Substitutions in a minibinder against an ArsR/SmtB transcription factor

The target is an ArsR/SmtB family transcription factor from Agrobacterium. Its site is a largely nonpolar helical surface bordered by charged residues, loops and strands, which a 70-residue minibinder meets mainly through its second helix.

Target sequence: MITTASGPTIARIAFLMGDVARATILAALMSGKSLTAGELARIAGVSPQTSSGHLSKLLEARLVEVERQGRFHYYRLASSEVADALEALSIVAASRPTKFFRPGPKDTQLRLARTCYDHLAGKLGLAIADALQEREAIVVKEGSAFVTNFGHDFLADFGVDVHAGKRSKPLCKTCLDWSERRHHFSGRVGTSLLNRMLDLKWIKRVDQSRAVSVLPTGEQGLLKVFGVRVSDLRDQPSSTL

Starting binder: SEPDFDAMSPEEQAEYMGQELLDDLMKYYNQMKEDGYDVTEEDKEALEYLAEKMGNLYLAILEAEEAEAQ

Predicted complex (target, then binder):
């Protein structure tokens, strides 16, 4: 035993995520939707009593949250960090680490643009991160991301409210895009950029998918504001290994 | 004297546990490579990614517990 008092907590998290029914429940919540215990029981293929037991364990471990609305209890992932850990586990479990969110022929849309729980990912997310760095709006030093004074003004002019969202969430973080081996931005900035582009109708979510469609207004706006030409991204080859 | 684990800040504790996990995963990776399994650089990177994300999750849980206690 080389674990300390905190070691059982990591082992407990891994143990809880390793059960088939609990993994299925967590995967169902990856979209960011809140679901009832009954809905989760059906999705996991278990009895309501078994589902309730699993949800109690996930709550205790802070992997999910619950909100009561009238007589119903709705569950969601406790944080984006839970979603990130689930993604990482899925990549390892697949034995094909470059393919988790990399589309096959049918999934070209996912490679172009998708959500990573609460921020933009894929070739588009990377292109925006590059544009922000080229403009010196965001500076990356030693793995940390910092929004400059120019960056605050630039984001505010775009309508990004960096004060929105949870105060405990970092302002800006780098997030490795596993399939492209490059970093996009997360944190409050990443979330606000995603929400702003949705509000502007530059992008829309694809139903029942993590894919994001870029609309014609978004193609023009991305070029005008960020210097990002979406047609160039569609022609980009996948990263080589 | 060096501070013990329980004296570390939540950020220091998460970094320590993430590094411990990474070290264990790299030991596993290197053993598979030495045993002749067809492991790749992408497999190594996936394990590094896992260690990073588990460390981040652990920190988020510690911070949530600290906020609840206040």
């Amino acid at each position: 035993m080389i674990t300390t008092a905190s070691g059982p907590t990591i082992a407990r998290i891994a143990f809880l995520m390793g059960d088939v029914a609990r993994a299925t429940i967590l995967a169902a919540l990856m979209s960011g939707k809140s679901l009832t215990a009954g809905e989760l029981a059906r999705i996991a293929g278990v009895s309501p009593q078994t589902s309730s037991g699993h949800l109690s364990k996930l709550l205790e471990a802070r992997l999910v949250e619950v909100e009561r609305q009238g007589r119903f209890h709705y569950y969601r992932l406790a944080s984006s960090e839970v979603a990130d850990a689930l993604e990482a586990l899925s990549i390892v479990a697949a034995s094909r680490p470059t393919k988790f969110f990399r589309p096959g022929p049918k999934d070209t849309q996912l490679r172009l643009a998708r959500t990573c729980y609460d921020h933009l990912a894929g070739k588009l997310g990377l292109a925006i991160a590059d544009a922000l760095q080229e403009r010196e709006a965001i500076v990356v030093k030693e793995g940390s991301a910092f929004v400059t004074n120019f960056g605050h003004d630039f984001l505010a002019d775009f309508g990004v409210d960096v004060h929105a969202g949870k105060r405990s969430k970092p302002l800006c973080k780098t997030c490795l895009d596993w399939s492209e081996r490059r970093h996009h931005f997360s944190g409050r900035v990443g979330t606000s950029l995603l929400n702003r582009m949705l509000d502007l109708k530059w992008i829309k979510r694809v139903d029942q998918s993590r894919a994001v469609s870029v609309l014609p207004t978004g193609e023009q706006g991305l070029l005008k504001v960020f210097g990002v030409r979406v047609s160039d991204l569609r022609d980009q080859p996948s990263s080589t290994l | 004297s060096e501070p013990d684990f329980d004296a570390m800040s939540p950020e220091e504790q998460a970094e320590y546990m993430g590094q411990e996990l990474l070290d264990d995963l790299m030991k596993y990776y290197n053993q598979m490579k030495e045993d002749g399994y067809d492991v790749t650089e992408e497999d190594k990177e996936a394990l590094e990614y896992l260690a990073e994300k588990m460390g981040n999750l652990y920190l988020a849980i510690l911070e949530a517990e600290e906020a609840e206690a206040q």

All structures and binding outcomes here are computed, not measured. Each mutant is compared with the parent, the best design so far. Residues belong to the binder unless marked as the target's.

1. How does binding shift, if at all, with I61Y? Prediction: it shifts downward. In helix 2, I61 rests against target I13 and R62. The mutant cannot be placed reliably, so crowding by the larger ring is only a guess.

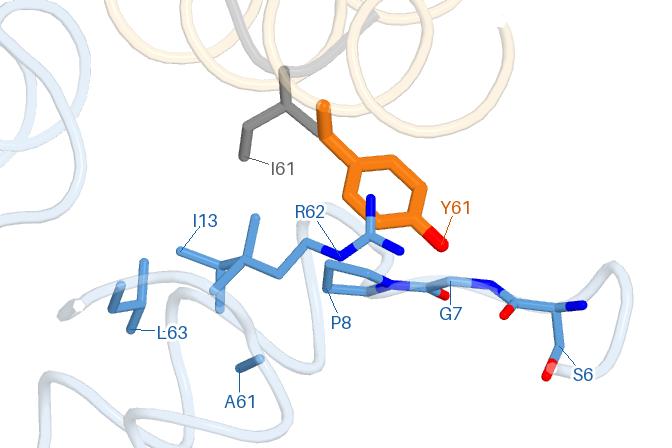
I61Y near target I13 and R62, with the old side chain gray, the new one orange and target residues blue. Here and below, any dashes link polar atoms that lie close in one sampled model; the discussion ignores those that don't recur across predictions.

2. Does E42S cost us anything in binding? Prediction: no, binding roughly holds. E42, early in helix 2, touches target P97, whereas serine only grazes target W178 and R181. The proline contact seems dispensable. The parent stays.

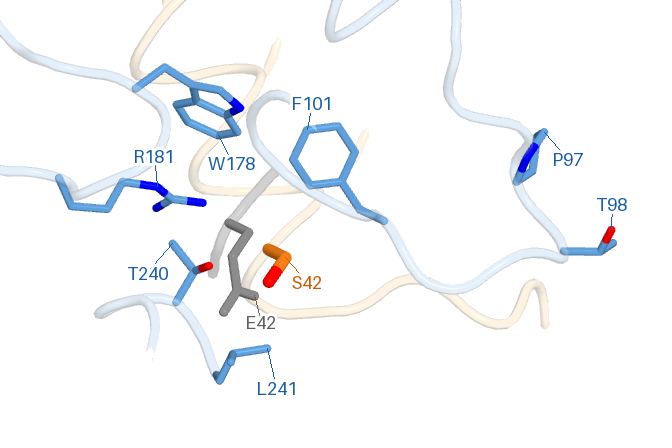
E42S near target P97, W178 and R181.

3. If E42F/A46Q/L47F/Y49F were the only difference from the parent, would binding remain the same? Prediction: no, it would fall sharply. The original residues meet target P97, W178, V92 and A88, respectively, and Y49 hydrogen-bonds to target E87. Phenylalanine lacks that hydroxyl, but with four substitutions and no dependable pose, none can be singled out.

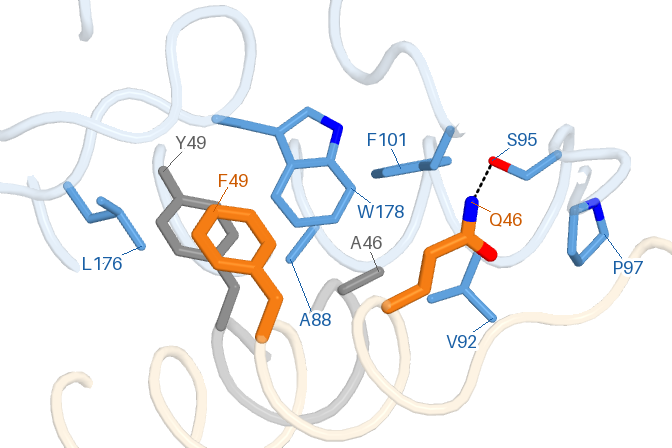
Y49F and A46Q near target A88, V92, L176 and W178.

4. Suppose E65D were present. Would this be a poorer binder? Prediction: no, about as good as before. Near the end of helix 2, either acid forms a salt bridge with target R62, so the shorter reach appears sufficient. The parent keeps E65.

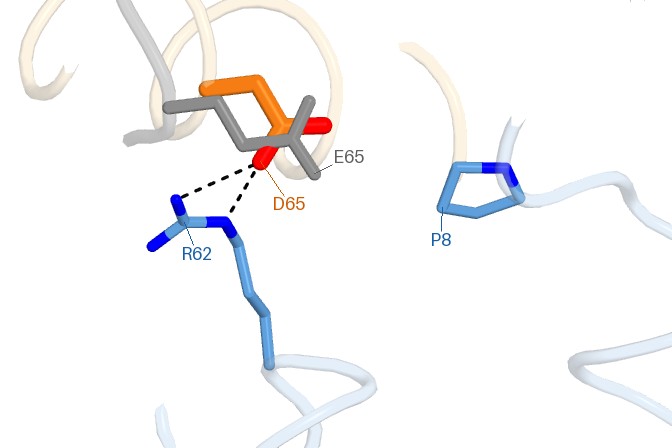
E65D beside target P8 and R62.

5. Which way, if any, does M17E move binding? Prediction: upward. Both side chains at this helix 1 position touch target I10, and M54 gains a contact with the target's M17. That may help, though it does not show why glutamate is preferred. This mutant becomes the parent.

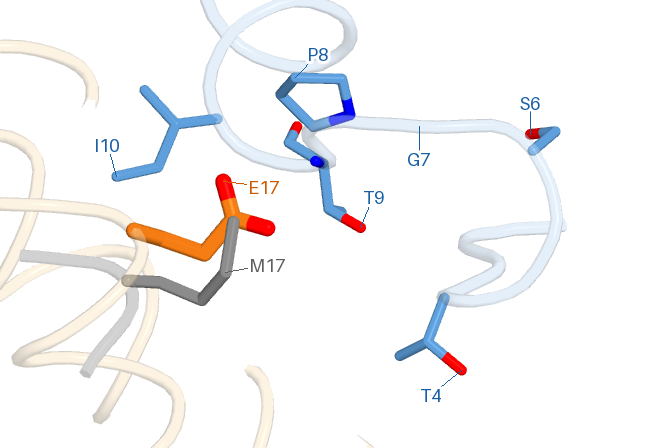
M17E near target T9 and I10.

6. Is any binding given up with N56H? Prediction: no, it stays about level. Both residues merely brush target E81 from helix 2. The binder shifts, losing E45's salt bridge to target R181 and Y49's contact with target L176, so neither seems essential. N56 remains.

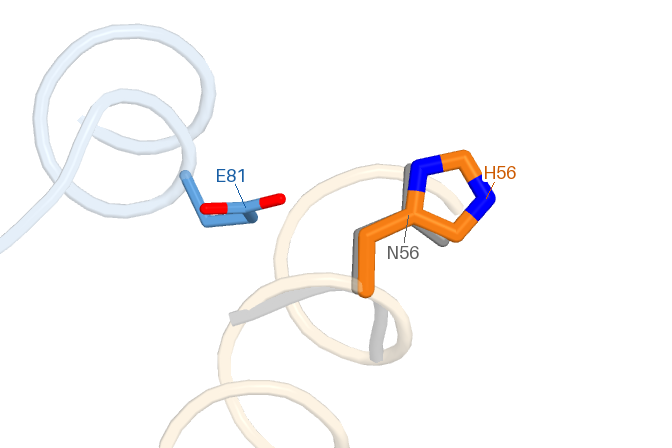
N56H near target E81, with the old binder overlaid on the new pose.

7. With K53E as the only difference, would binding remain the same? Prediction: no, it would drop steeply. K53, midway along helix 2, lies against target D84 and A88. Glutamate keeps these neighbors and adds target A85, but sets a negative charge beside D84. Repulsion is the likely cause; the pose also moves and E45 loses its salt bridge.

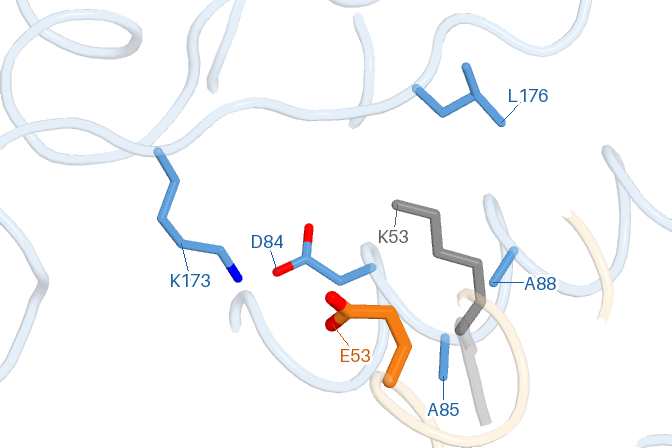
K53E near target D84, A85 and A88.

8. Suppose the binder carried A46F. Would it bind more poorly? Prediction: yes, much more poorly. A46 sits against target F100 and W178. The ring reaches target A88, I91, V92, F101 and W178, and K53 gains a salt bridge to target D84. However, L47 loses target V92, while Y49 loses target I91 and its hydrogen bond to target E87. The added bulk probably displaces these useful neighbors.

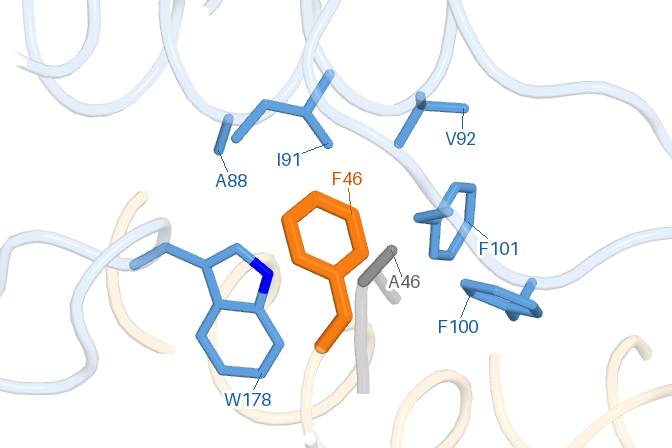
A46F among target I91, V92, F101 and W178.

9. How does binding respond to D38S/V39F/K53R/N56K? Prediction: it shifts far downward. In the loop between the helices, S38 stays peripheral and F39 makes firmer contact with target P97. R53 forms a salt bridge with target D84, and K56 only skims target E81. The pose changes, but these seemingly favorable contacts do not explain the loss.

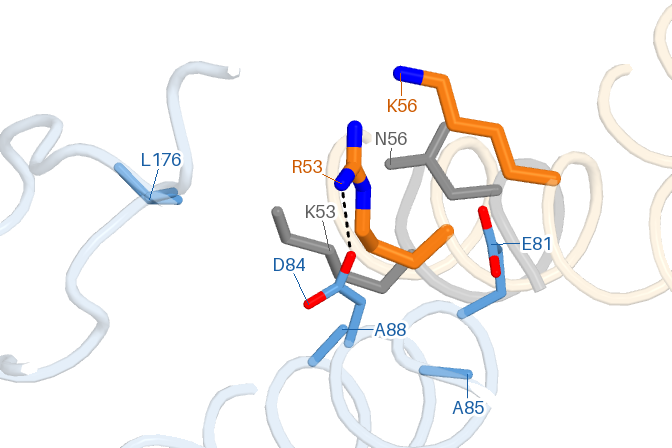
K53R and N56K near target E81, D84 and A88.

10. Does E17P/E41G/E45I/L47A cost any binding? Prediction: yes, a great deal, and no reliable pose emerges. Proline and glycine tend to destabilize helices, isoleucine cannot keep E45's salt bridge to target R181, and alanine offers target V92 less surface than L47. Any of these could contribute.

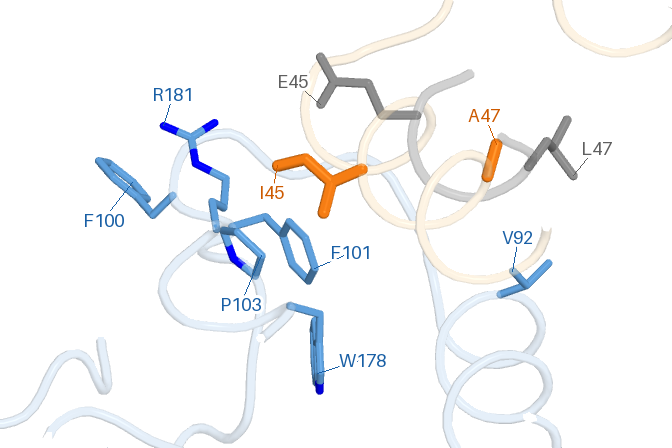
E45I and L47A near target V92, W178 and R181.

11. If only D43N differed from the parent, would binding be unchanged? Prediction: no, it would increase. D43, early in helix 2, hardly reaches target R96 and F100, whereas asparagine hydrogen-bonds to the backbone of target S95. Its amide can donate a hydrogen bond, as a carboxylate cannot, which plausibly explains the gain. The binder resettles, bringing V39 against target P97 and pairing E34 with target R210, while the E45 salt bridge and Y49's contact with target L176 lapse. This becomes the parent.

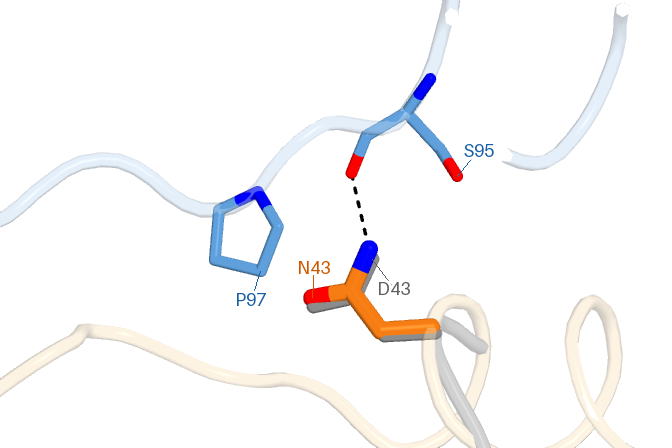
D43N near target S95 and P97, with the old binder overlaid on the new pose.

12. Suppose N30D/E45L/G55A/Y58F were present. Would binding suffer? Prediction: no, it would improve. F58 keeps tyrosine's contacts with target T9 and I10 and adds target P8 and I13. L45 leans on target R181, where E45 had no lasting contact. Position 30 stays clear of the target, and position 55 still grazes target I10. As the pose shifts, Y29 meets target P97, E42 touches target W178 and pairs with target R111, and E34's salt bridge breaks. Better nonpolar packing may be responsible, but no substitution is isolated. All four carry forward.

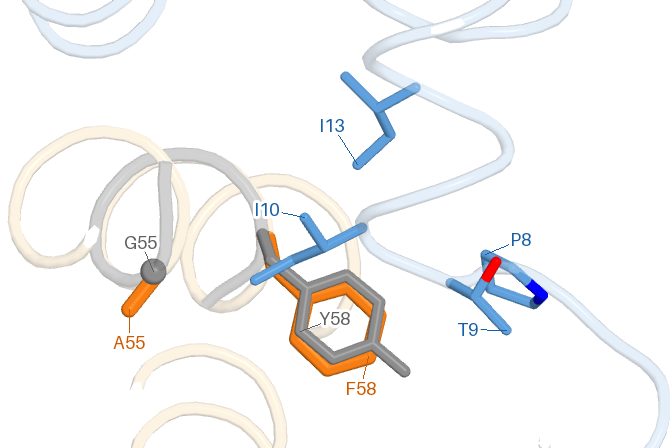
Y58F and G55A near target P8, T9, I10 and I13, with the old binder overlaid on the new pose.

13. How does binding shift, if at all, with E17W/E42L/L57V/I61F? Prediction: strongly downward, with the placement uncertain. Tryptophan adds bulk by target I10, and leucine cannot keep E42's salt bridge. Valine shortens L57, which nestles among target L63, E81, V82 and A85. A ring at 61 echoes the first mutant, though the blame cannot be apportioned.

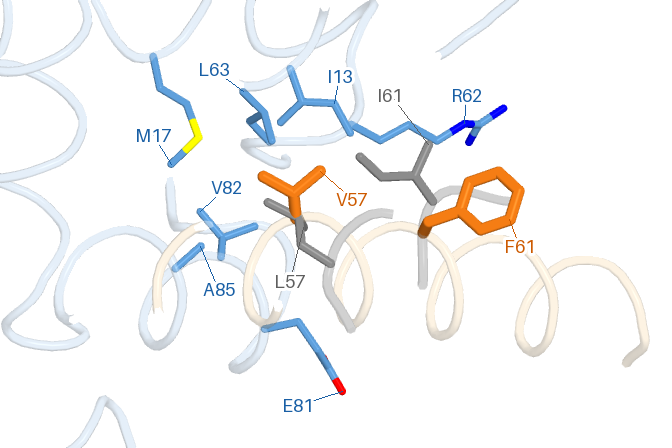
L57V and I61F near target I13, R62, L63 and V82, with the mutant overlaid on the parent's pose.

14. Is there a binding cost to E41R/E42K/K53H/F58L? Prediction: yes, a large one. The substitutions reverse the charges facing target L241 and R111, weaken the positive charge by target D84, and remove the ring beside target I10 and I13. Without a trustworthy pose, repulsion and lost packing remain conjectures.

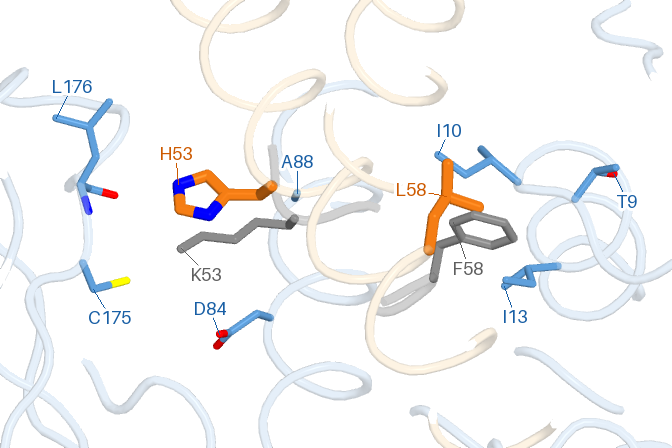
K53H and F58L near target I10, I13, D84 and A88, with the mutant overlaid on the parent's pose.

15. If D24L/K53E/L57F/A64M set a mutant apart from the parent, would binding remain the same? Prediction: no, it would decrease greatly, and no convincing pose is found. D24 has no stable target contact, while L57 and A64, the latter beside target R62, both grow. K53E was damaging alone and may suffice here.

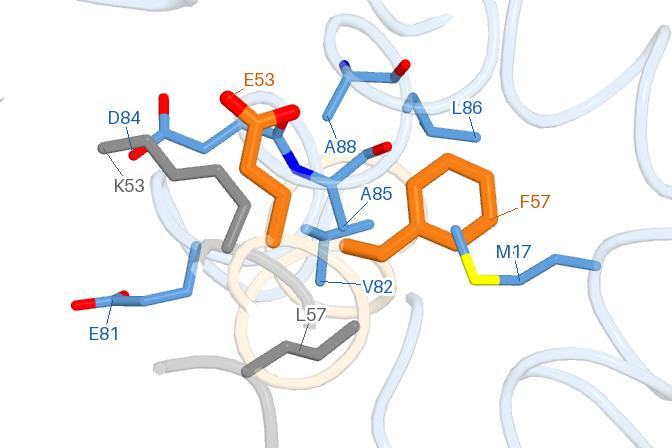
L57F and K53E near target V82, D84 and A85, with the mutant overlaid on the parent's pose.

The best design is mutant 12, which carries M17E/N30D/D43N/E45L/G55A/Y58F. It is predicted to bind far better than the start, with a confidently modelled interface.

Final binder: SEPDFDAMSPEEQAEYEGQELLDDLMKYYDQMKEDGYDVTEENKLALEYLAEKMANLFLAILEAEEAEAQ

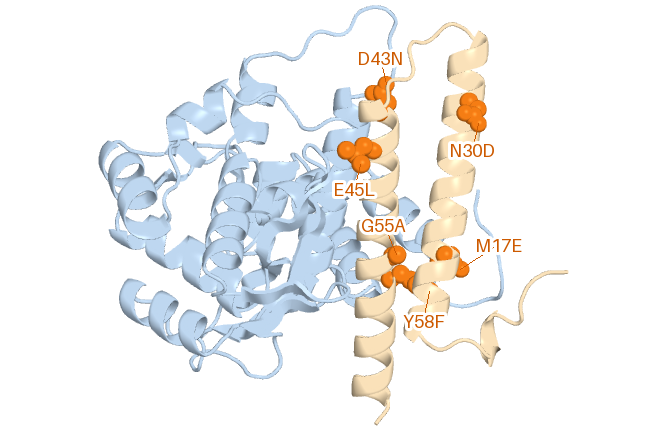
The final complex, with the target pale blue, the binder pale orange and side chains that differ from the start as orange spheres.

For this target, the predictions favor a nonpolar face on helix 2. L47 and L50 cover target V92, M54 and F58 cover target I10 and I13, and L57 sits by target L63 and V82, although none of these positions is tested alone. Polar partners complete the modelled interface: an amide at 43 for the target S95 backbone, Y49's hydroxyl for target E87, lysine at 53 beside target D84, and acids near target R62, R111 and R181. Glutamate is preferred to methionine at 17, while 56 and 65 tolerate the modest changes tried. The predictions argue against an acid at 53 and against aromatic bulk at 46 or 61, where alanine and isoleucine fare better.